Interviewer: The target is a C-type lectin domain-containing protein from catfish (Siluriformes), possibly just one domain of it: MSRNWVLVKEKKTWEEAQEYCRMNYNVLASQTSAMQELAKIEAGQSETVSVWLGLRFLDGKWFWLNKESPNSSVSLPPCPAQNYHCGARNIYTQAWENRHCNEKLNFICY

The binder is a nanobody, numbered sequentially rather than by an antibody scheme, and it starts as: QVQLVESGGGLVQPGGSLRLSCAASGFKGEVSAMAWFRQAPGKEREGVSWLKIGDGSTTYVDSVKDRFTISRHNANNTVYLQMNMLKPEDTAIYYCAAFERDKSRSYTIYKLYWGQGTQVTVSS

Modelled complex:
């Protein structure tokens, strides 16, 4: 039994990263307990401090692209500023971040 | 082929001890960490303890800290979980997990492997 995550060390906007993951793998990665622990173990592997994940603000709520609601540990503003509707993970602090979707970051596909 | 085989589960009274083993083999890449997760009935699988292979550092979830100890056989990818002062809330299926890493200039692929699980039941 195996599961693959791919840290892509290219800087892309959220939309570019999602398209890259969709074309080459499956989707920008969602949170799981194993993914959270992997991030702690592998801190410093990315070239950017924060990485894109499949976390978006849509229809008044934050969602993972696989249509799961974030659990209580995902602390993000309930009304993020315009264009700050994309979710990232700070690999060093382990914080959840809402960031401008046009920032170019490394990202994790699943 | 990668294999993780857990053993050592069973029924134990509160306050008792168990030692779990995970024999791991068949990796082609670098194993960066090994870990124990658990899943209680009706709950999501949660991390319990982690051992980083490179430096030997260990981490525990707060609820088992000072009661559980993860350790490793020096010569191979066999890991143990010593569980002391067991409580009914420790009842779960315990899974061994291994994180394999394959690094390149442009990306890093992480593969997560699971064992079959071993049942631990803490009750009188």
């Amino acid at each position: 039994m195996s599961r693959n995550w791919v840290l892509v060390k290219e800087k892309k906007t959220w939309e570019e990263a999602q398209e890259y993951c969709r074309m080459n793998y499956n989707v920008l990665a969602s949170q799981t307990s194993a993914m959270q622990e992997l991030a702690k173990i592998e801190a410093g592997q990315s070239e950017t401090v924060s990485v894109w994940l499949g976390l978006r603000f849509l229809d008044g709520k934050w969602f993972w692209l696989n249509k799961e609601s974030p659990n209580s540990s995902v602390s993000l503003p309930p009304c993020p500023a315009q264009n700050y509707h994309c979710g990232a993970r700070n690999i060093y602090t382990q914080a959840w971040e809402n960031r401008h979707c046009n920032e170019k970051l490394n990202f994790i596909c699943y | 082929q990668v294999q993780l085989v857990e053993s050592g589960g069973g029924l134990v009274q509160p306050g008792g001890s168990l030692r779990l083993s995970c024999a791991a083999s068949g990796f082609k890449g670098e194993v960066s960490a090994m870990a124990w997760f658990r899943q209680a009935p009706g709950k999501e699988r949660e991390g319990v303890s982690w051992l980083k292979i490179g430096d030997g550092s260990t981490t525990y979830v707060d609820s088992v800290k000072d009661r559980f100890t993860i350790s490793r056989h020096n010569a191979n990818n066999t890991v143990y979980l010593q569980m002391n002062m067991l409580k009914p809330e420790d009842t779960a299926i315990y899974y061994c997990a291994a994180f394999e890493r394959d690094k390149s200039r442009s990306y890093t692929i992480y593969k997560l492997y699971w064992g079959q699980g071993t049942q631990v039941t803490v009750s009188s």

How does it sit?

Designer: Every structure and binding change here is computed, with nothing measured at the bench. The binder's CDR3 loop runs along the target's N-terminal strand, with S106, T108, Y110 and L112 pairing backbone to backbone with target K9, L7, W5 and R3. Against a target helix, binder W50 meets E37, F99 meets L38 and I41, and R101 forms a salt bridge with E42. Binder Y110 spans strand and helix, touching W5, L38 and E42.

Interviewer: Quick sanity check on W50S: gain, loss, or wash?

Designer: A predicted gain, so it becomes the incumbent. This CDR2 position trades a tryptophan against target E37 for a serine against I41. A small polar group may fit better beside that acidic side chain.

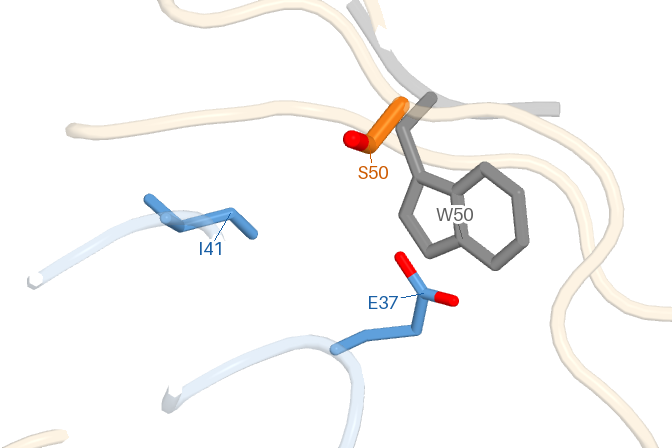
W50S beside target E37 and I41, with the old side chain gray, the new one orange and target residues blue. Only one of the repeated predictions is pictured each time, with dashes for its possible hydrogen bonds; a bond that most other predictions lack is treated as absent in the text.

Interviewer: Does R101Q with K103R do anything to binding?

Designer: Not really; the prediction is neutral, and the incumbent stays. Q101 gives up the salt bridge to target E42 and hydrogen-bonds to target Q45, while R103 rests against Q45, where the lysine made a hydrogen bond. New bonds to Q45 from binder T108 and Y110 may offset the losses.

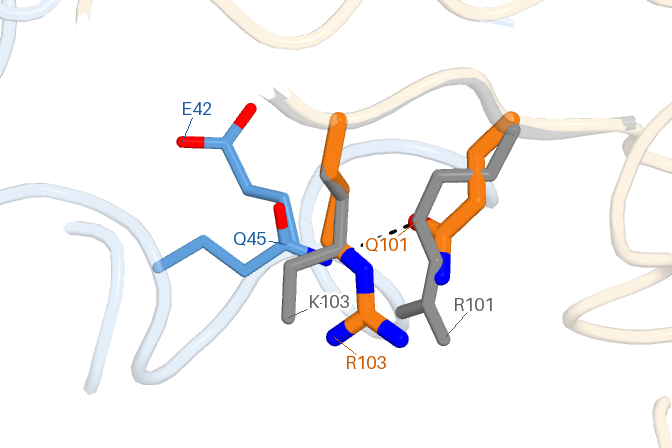
R101Q and K103R with target E42 and Q45.

Interviewer: Should the combination of R101S, S106L, I109L and Y110M be avoided?

Designer: Not necessarily; it's predicted to be neutral, so it isn't adopted. S101 hydrogen-bonds to target E42, and binder K103 takes over the salt bridge. L106 keeps its backbone pairing, though L109 only grazes the strand. M110 still reaches target W5, L38 and E42 and adds V6 and L7, so a long, flexible hydrophobic chain can apparently stand in for tyrosine.

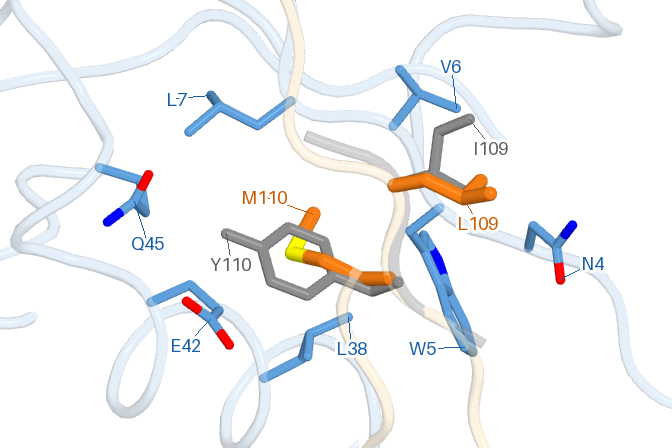
Y110M and I109L with target residues including W5, V6, L7 and L38.

Interviewer: True or false: R101H, T108F, I109W and Y110K together would cost binding.

Designer: True, the predicted loss is large. No reliable pose emerges, so there are no new contacts to read. Lysine at 110 could put a charge against hydrophobic target W5 and L38, but any of the four edits might contribute.

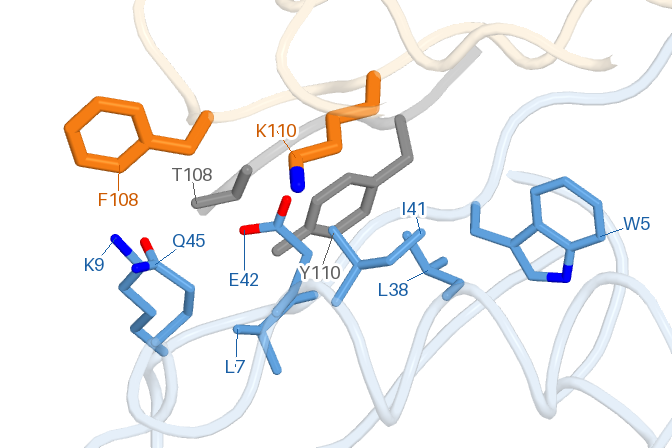
Y110K and T108F laid onto the earlier pose, near target W5, L7, K9 and L38.

Interviewer: R101Y alone: gain, loss, or wash?

Designer: A large predicted loss, with the pose left uncertain. Tyrosine can't form arginine's salt bridge with target E42, but earlier variants cope without that bridge at 101, so charge seems an incomplete explanation.

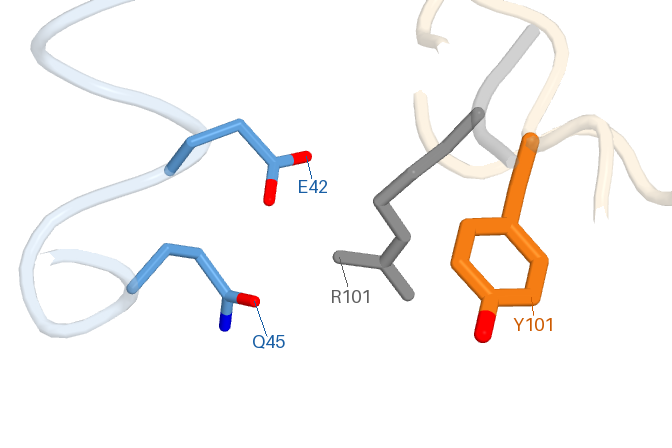
R101Y laid onto the earlier pose, beside target E42 and Q45.

Interviewer: Do S50F, R101S, Y110L and L112Q together change binding?

Designer: Yes, they're predicted to weaken it, and the placement is unreliable. The set restores bulk at 50, shortens 101 and 110, and swaps the leucine against target W5 for a polar residue. Their effects can't be separated.

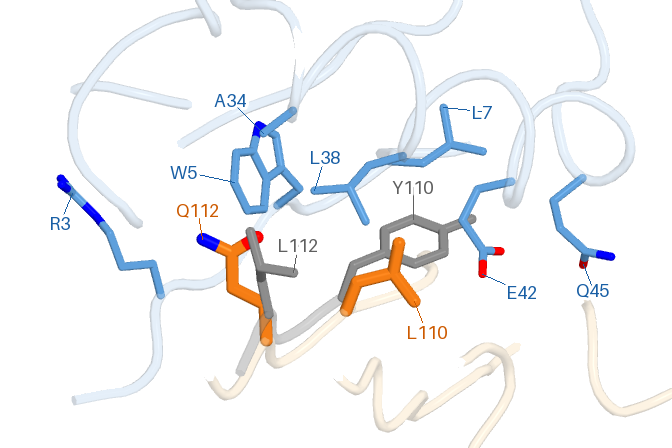
Y110L and L112Q with target residues including R3, W5 and L38.

Interviewer: Should F99R with Y110I be avoided?

Designer: Yes, predicted binding drops steeply, and no pose is trustworthy. Both original rings lie against target L38. Replacing them with a charged chain and a shorter, branched one plausibly disrupts that hydrophobic patch.

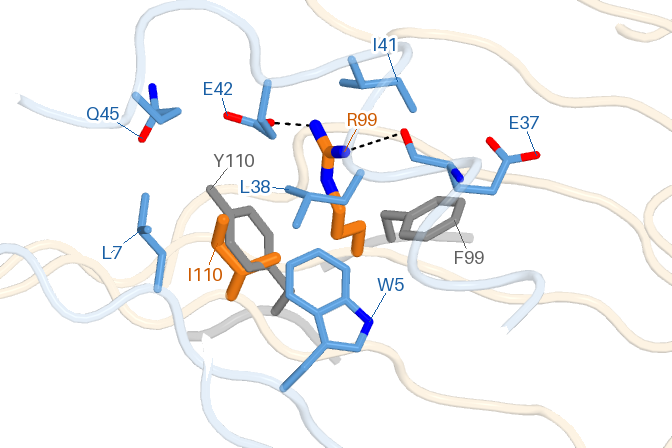
Y110I and F99R with target residues including W5, L38 and I41.

Interviewer: True or false: L112Y would cost some binding.

Designer: True, according to the prediction. The tyrosine keeps leucine's contact with target W5, reaches R3 and A34, and pairs with R3's backbone. However, binder Y110 loses its packing against W5, so the larger ring may gain contacts at a neighbor's expense.

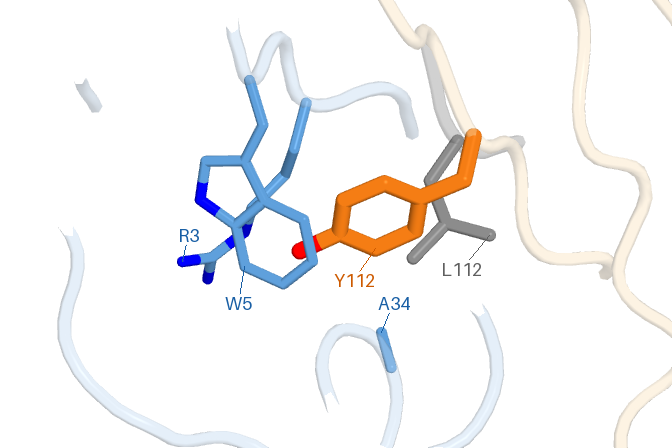
L112Y with target R3, W5 and A34.

Interviewer: Quick check on Y107P: gain, loss, or wash?

Designer: A predicted loss. The tyrosine lies on target V6, whereas proline meets V8 and E10 in a shifted pose, and binder A33, F37 and K52 lose contacts with the helix. Proline's constrained backbone may bend this stretch of CDR3 unfavorably.

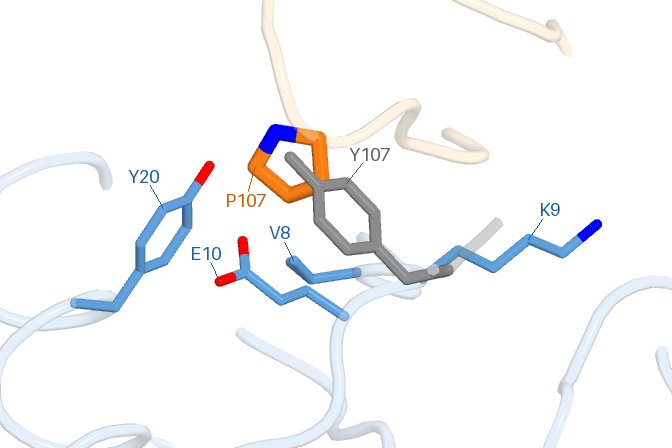
Y107P with the old binder laid onto the new pose, near target V8, K9, E10 and Y20.

Interviewer: Do G54S, T108I, I109T and K111R together do anything?

Designer: Yes, they strengthen predicted binding, and all four enter the incumbent. I108 loses threonine's hydrogen bond to target K9 but keeps the backbone pairing and nestles against L7, K9 and Q45. Position 109 moves from target V6 to N4, R111 stays on N4, and S54 makes no lasting contact. Binder Y110 also gains a hydrogen bond to target E42. The packing at 108 is a plausible cause, though this trial doesn't isolate it.

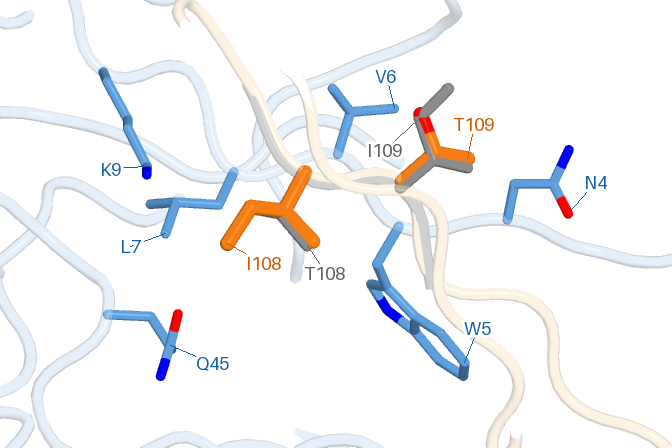
T108I and I109T with target N4, W5, V6, L7, K9 and Q45.

Interviewer: Should I108L be avoided?

Designer: Yes, predicted binding drops. Leucine touches the same target residues, but binder R101 stops packing against target E42 and K103 loses its hydrogen bond to Q45. Isoleucine branches nearer the backbone, which favors strand geometry and may position the loop better.

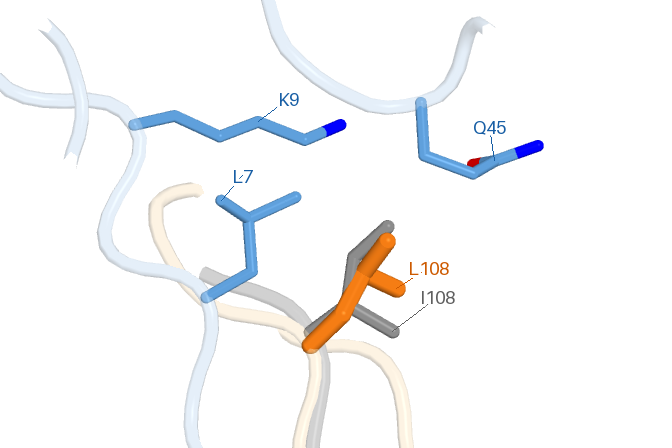
I108L with target L7, K9 and Q45.

Interviewer: True or false: I108F would cost some binding.

Designer: True, a loss is predicted. The ring keeps the backbone pairing but loses side-chain contact with target L7, and the same R101 and K103 contacts disappear. Shape seems to matter here beyond simple hydrophobicity.

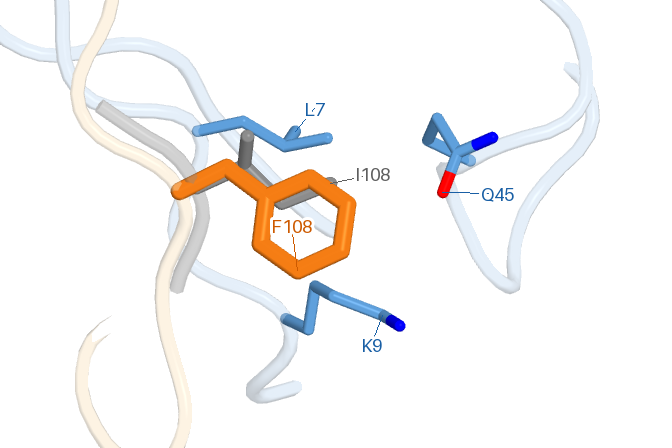
I108F with target L7, K9 and Q45.

Interviewer: R101Y with S106T: gain, loss, or wash?

Designer: A predicted wash, so the incumbent stands. Y101 gives up target E42 and finds no stable partner, while T106 preserves the backbone bond to target K9. R101Y alone fares very badly on the earlier incumbent. Either S106T or the edits adopted since may cushion it.

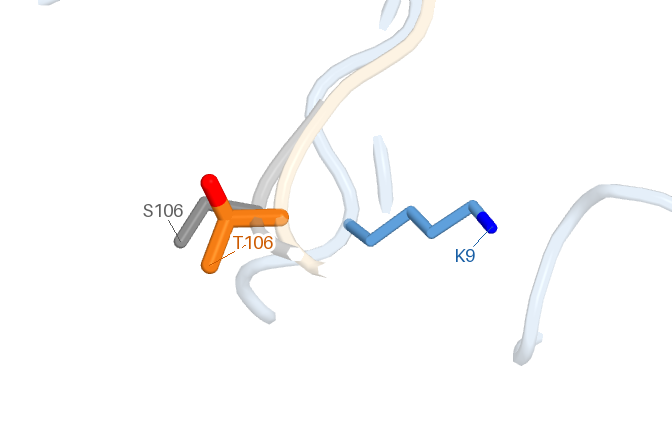
S106T beside target K9.

Interviewer: Does K52L do anything to binding?

Designer: Yes, it's predicted to weaken it. In CDR2, leucine packs against target I41, which the lysine only brushes, yet binder T109 and R111 lose contact with target N4. The contacts don't clearly explain the result.

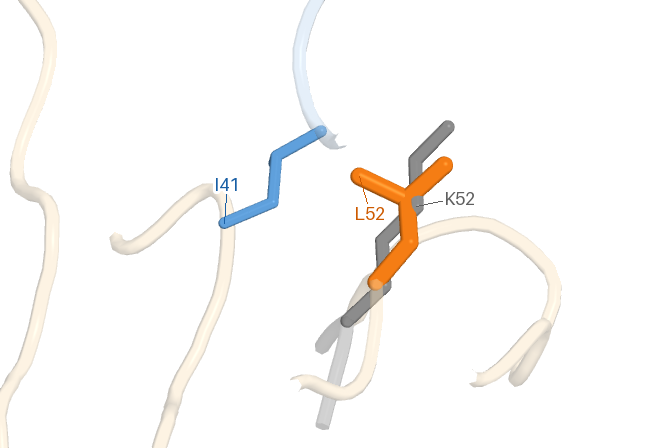
K52L beside target I41.

Interviewer: Should the set S32G, F99V, S104G and Y110V be avoided?

Designer: Yes, predicted binding falls sharply, with no dependable pose. The serines make only glancing contacts, but the two rings cover much of the target helix. Valines probably can't fill that space, and glycines may loosen the loops.

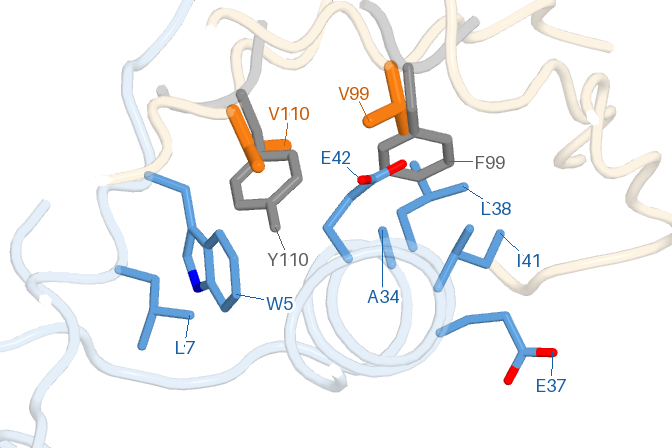
Y110V and F99V with target residues including W5, E37, L38 and I41.

Interviewer: True or false: F99L with Y110Q would cost binding.

Designer: True, heavily so in the prediction, and the pose is again unresolved. Leucine offers less surface for target E37, L38 and I41, and glutamine brings a polar group toward W5 and L38. Either or both could be responsible.

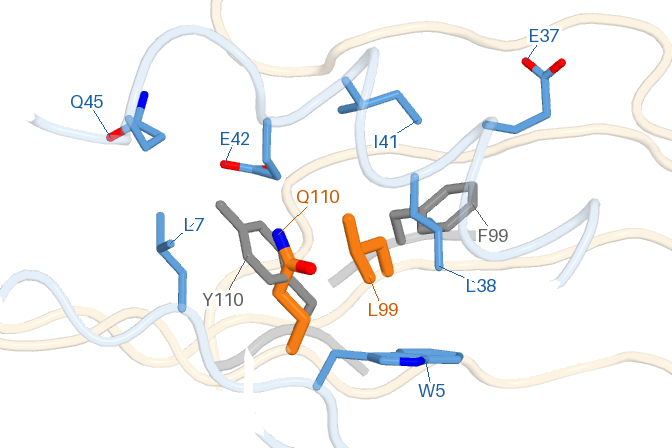
Y110Q and F99L with target residues including W5, E37, L38 and I41.

Interviewer: S50N, F99P, R105F and S106I together: gain, loss, or wash?

Designer: A large predicted loss, without a credible pose. Binder S50 and R105 hardly touch the target, and S106 binds through its backbone, so I suspect the loss of F99's ring from the helix. With four edits, that remains an inference.

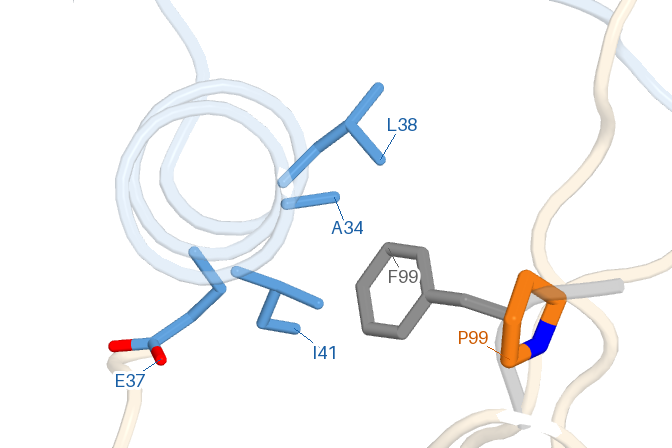
F99P laid onto the earlier pose, near target A34, E37, L38 and I41.

Interviewer: Does S32V with Y107V do anything?

Designer: Yes, the pair strengthens predicted binding and joins the incumbent. In CDR1, V32 rests against target E42, which serine only skims. V107 keeps tyrosine's contact with target V6 and adds V8, and unlike proline, valine is well suited to a strand. Binder F99 also trades target I41 for A34, while K52 settles against I41. Neither edit can be credited alone.

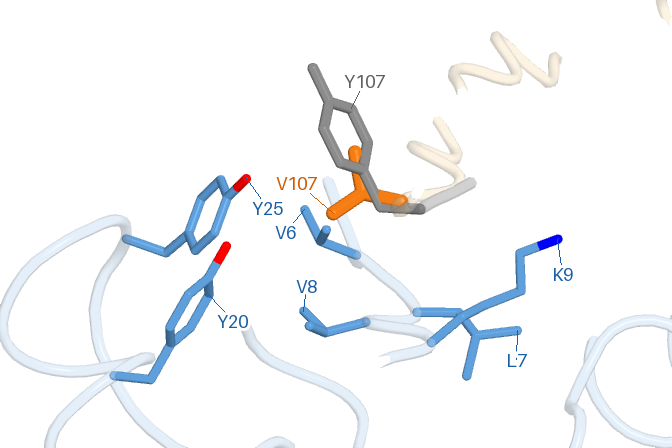
Y107V with target V6, L7, V8, K9, Y20 and Y25.

Interviewer: Should R105N be avoided?

Designer: Not necessarily; it's predicted to be neutral, and the incumbent stays. Both side chains scarcely reach target K9, which may explain the indifference. Binder R111 gains a hydrogen bond to target N4 without an evident benefit.

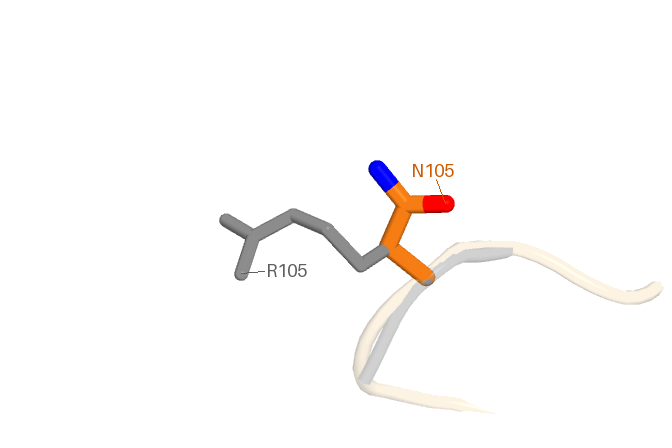
R105N, with no target residue close enough to be drawn.

Interviewer: Which design comes out best?

Designer: The one carrying S32V, W50S, G54S, Y107V, T108I, I109T and K111R. It is predicted to bind far better than the start, with a confidently modelled interface: QVQLVESGGGLVQPGGSLRLSCAASGFKGEVVAMAWFRQAPGKEREGVSSLKISDGSTTYVDSVKDRFTISRHNANNTVYLQMNMLKPEDTAIYYCAAFERDKSRSVITYRLYWGQGTQVTVSS

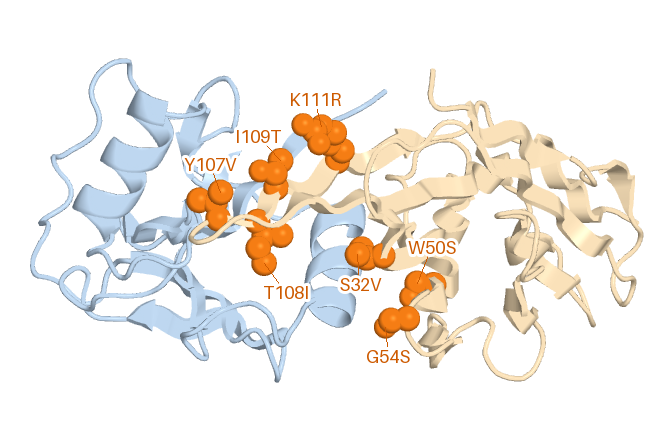
The final complex, with the target pale blue, the binder pale orange and side chains that differ from the start as orange spheres.

Interviewer: So what does this target want from a binder?

Designer: The predictions favor a CDR3 that pairs with the target's first strand through binder positions 106, 108 and 110 while covering the adjacent helix. Along that strand they favor compact, branched side chains: valine at 107 over target V6 and V8, isoleucine at 108 against L7, and leucine at 112 on W5.

They also favor large hydrophobic groups around target L38. Every variant replacing binder F99 fares far worse, and among replacements for Y110 only the methionine variant holds level, though all of these involve other edits too. Serine is preferred to tryptophan at 50, and V32 and R101 suit target E42, although the salt bridge is sometimes dispensable. Position 105 appears permissive.

The predictions argue against proline at 107, leucine or phenylalanine at 108, tyrosine at 112, leucine at 52, and shrinking or charging 99 and 110 together.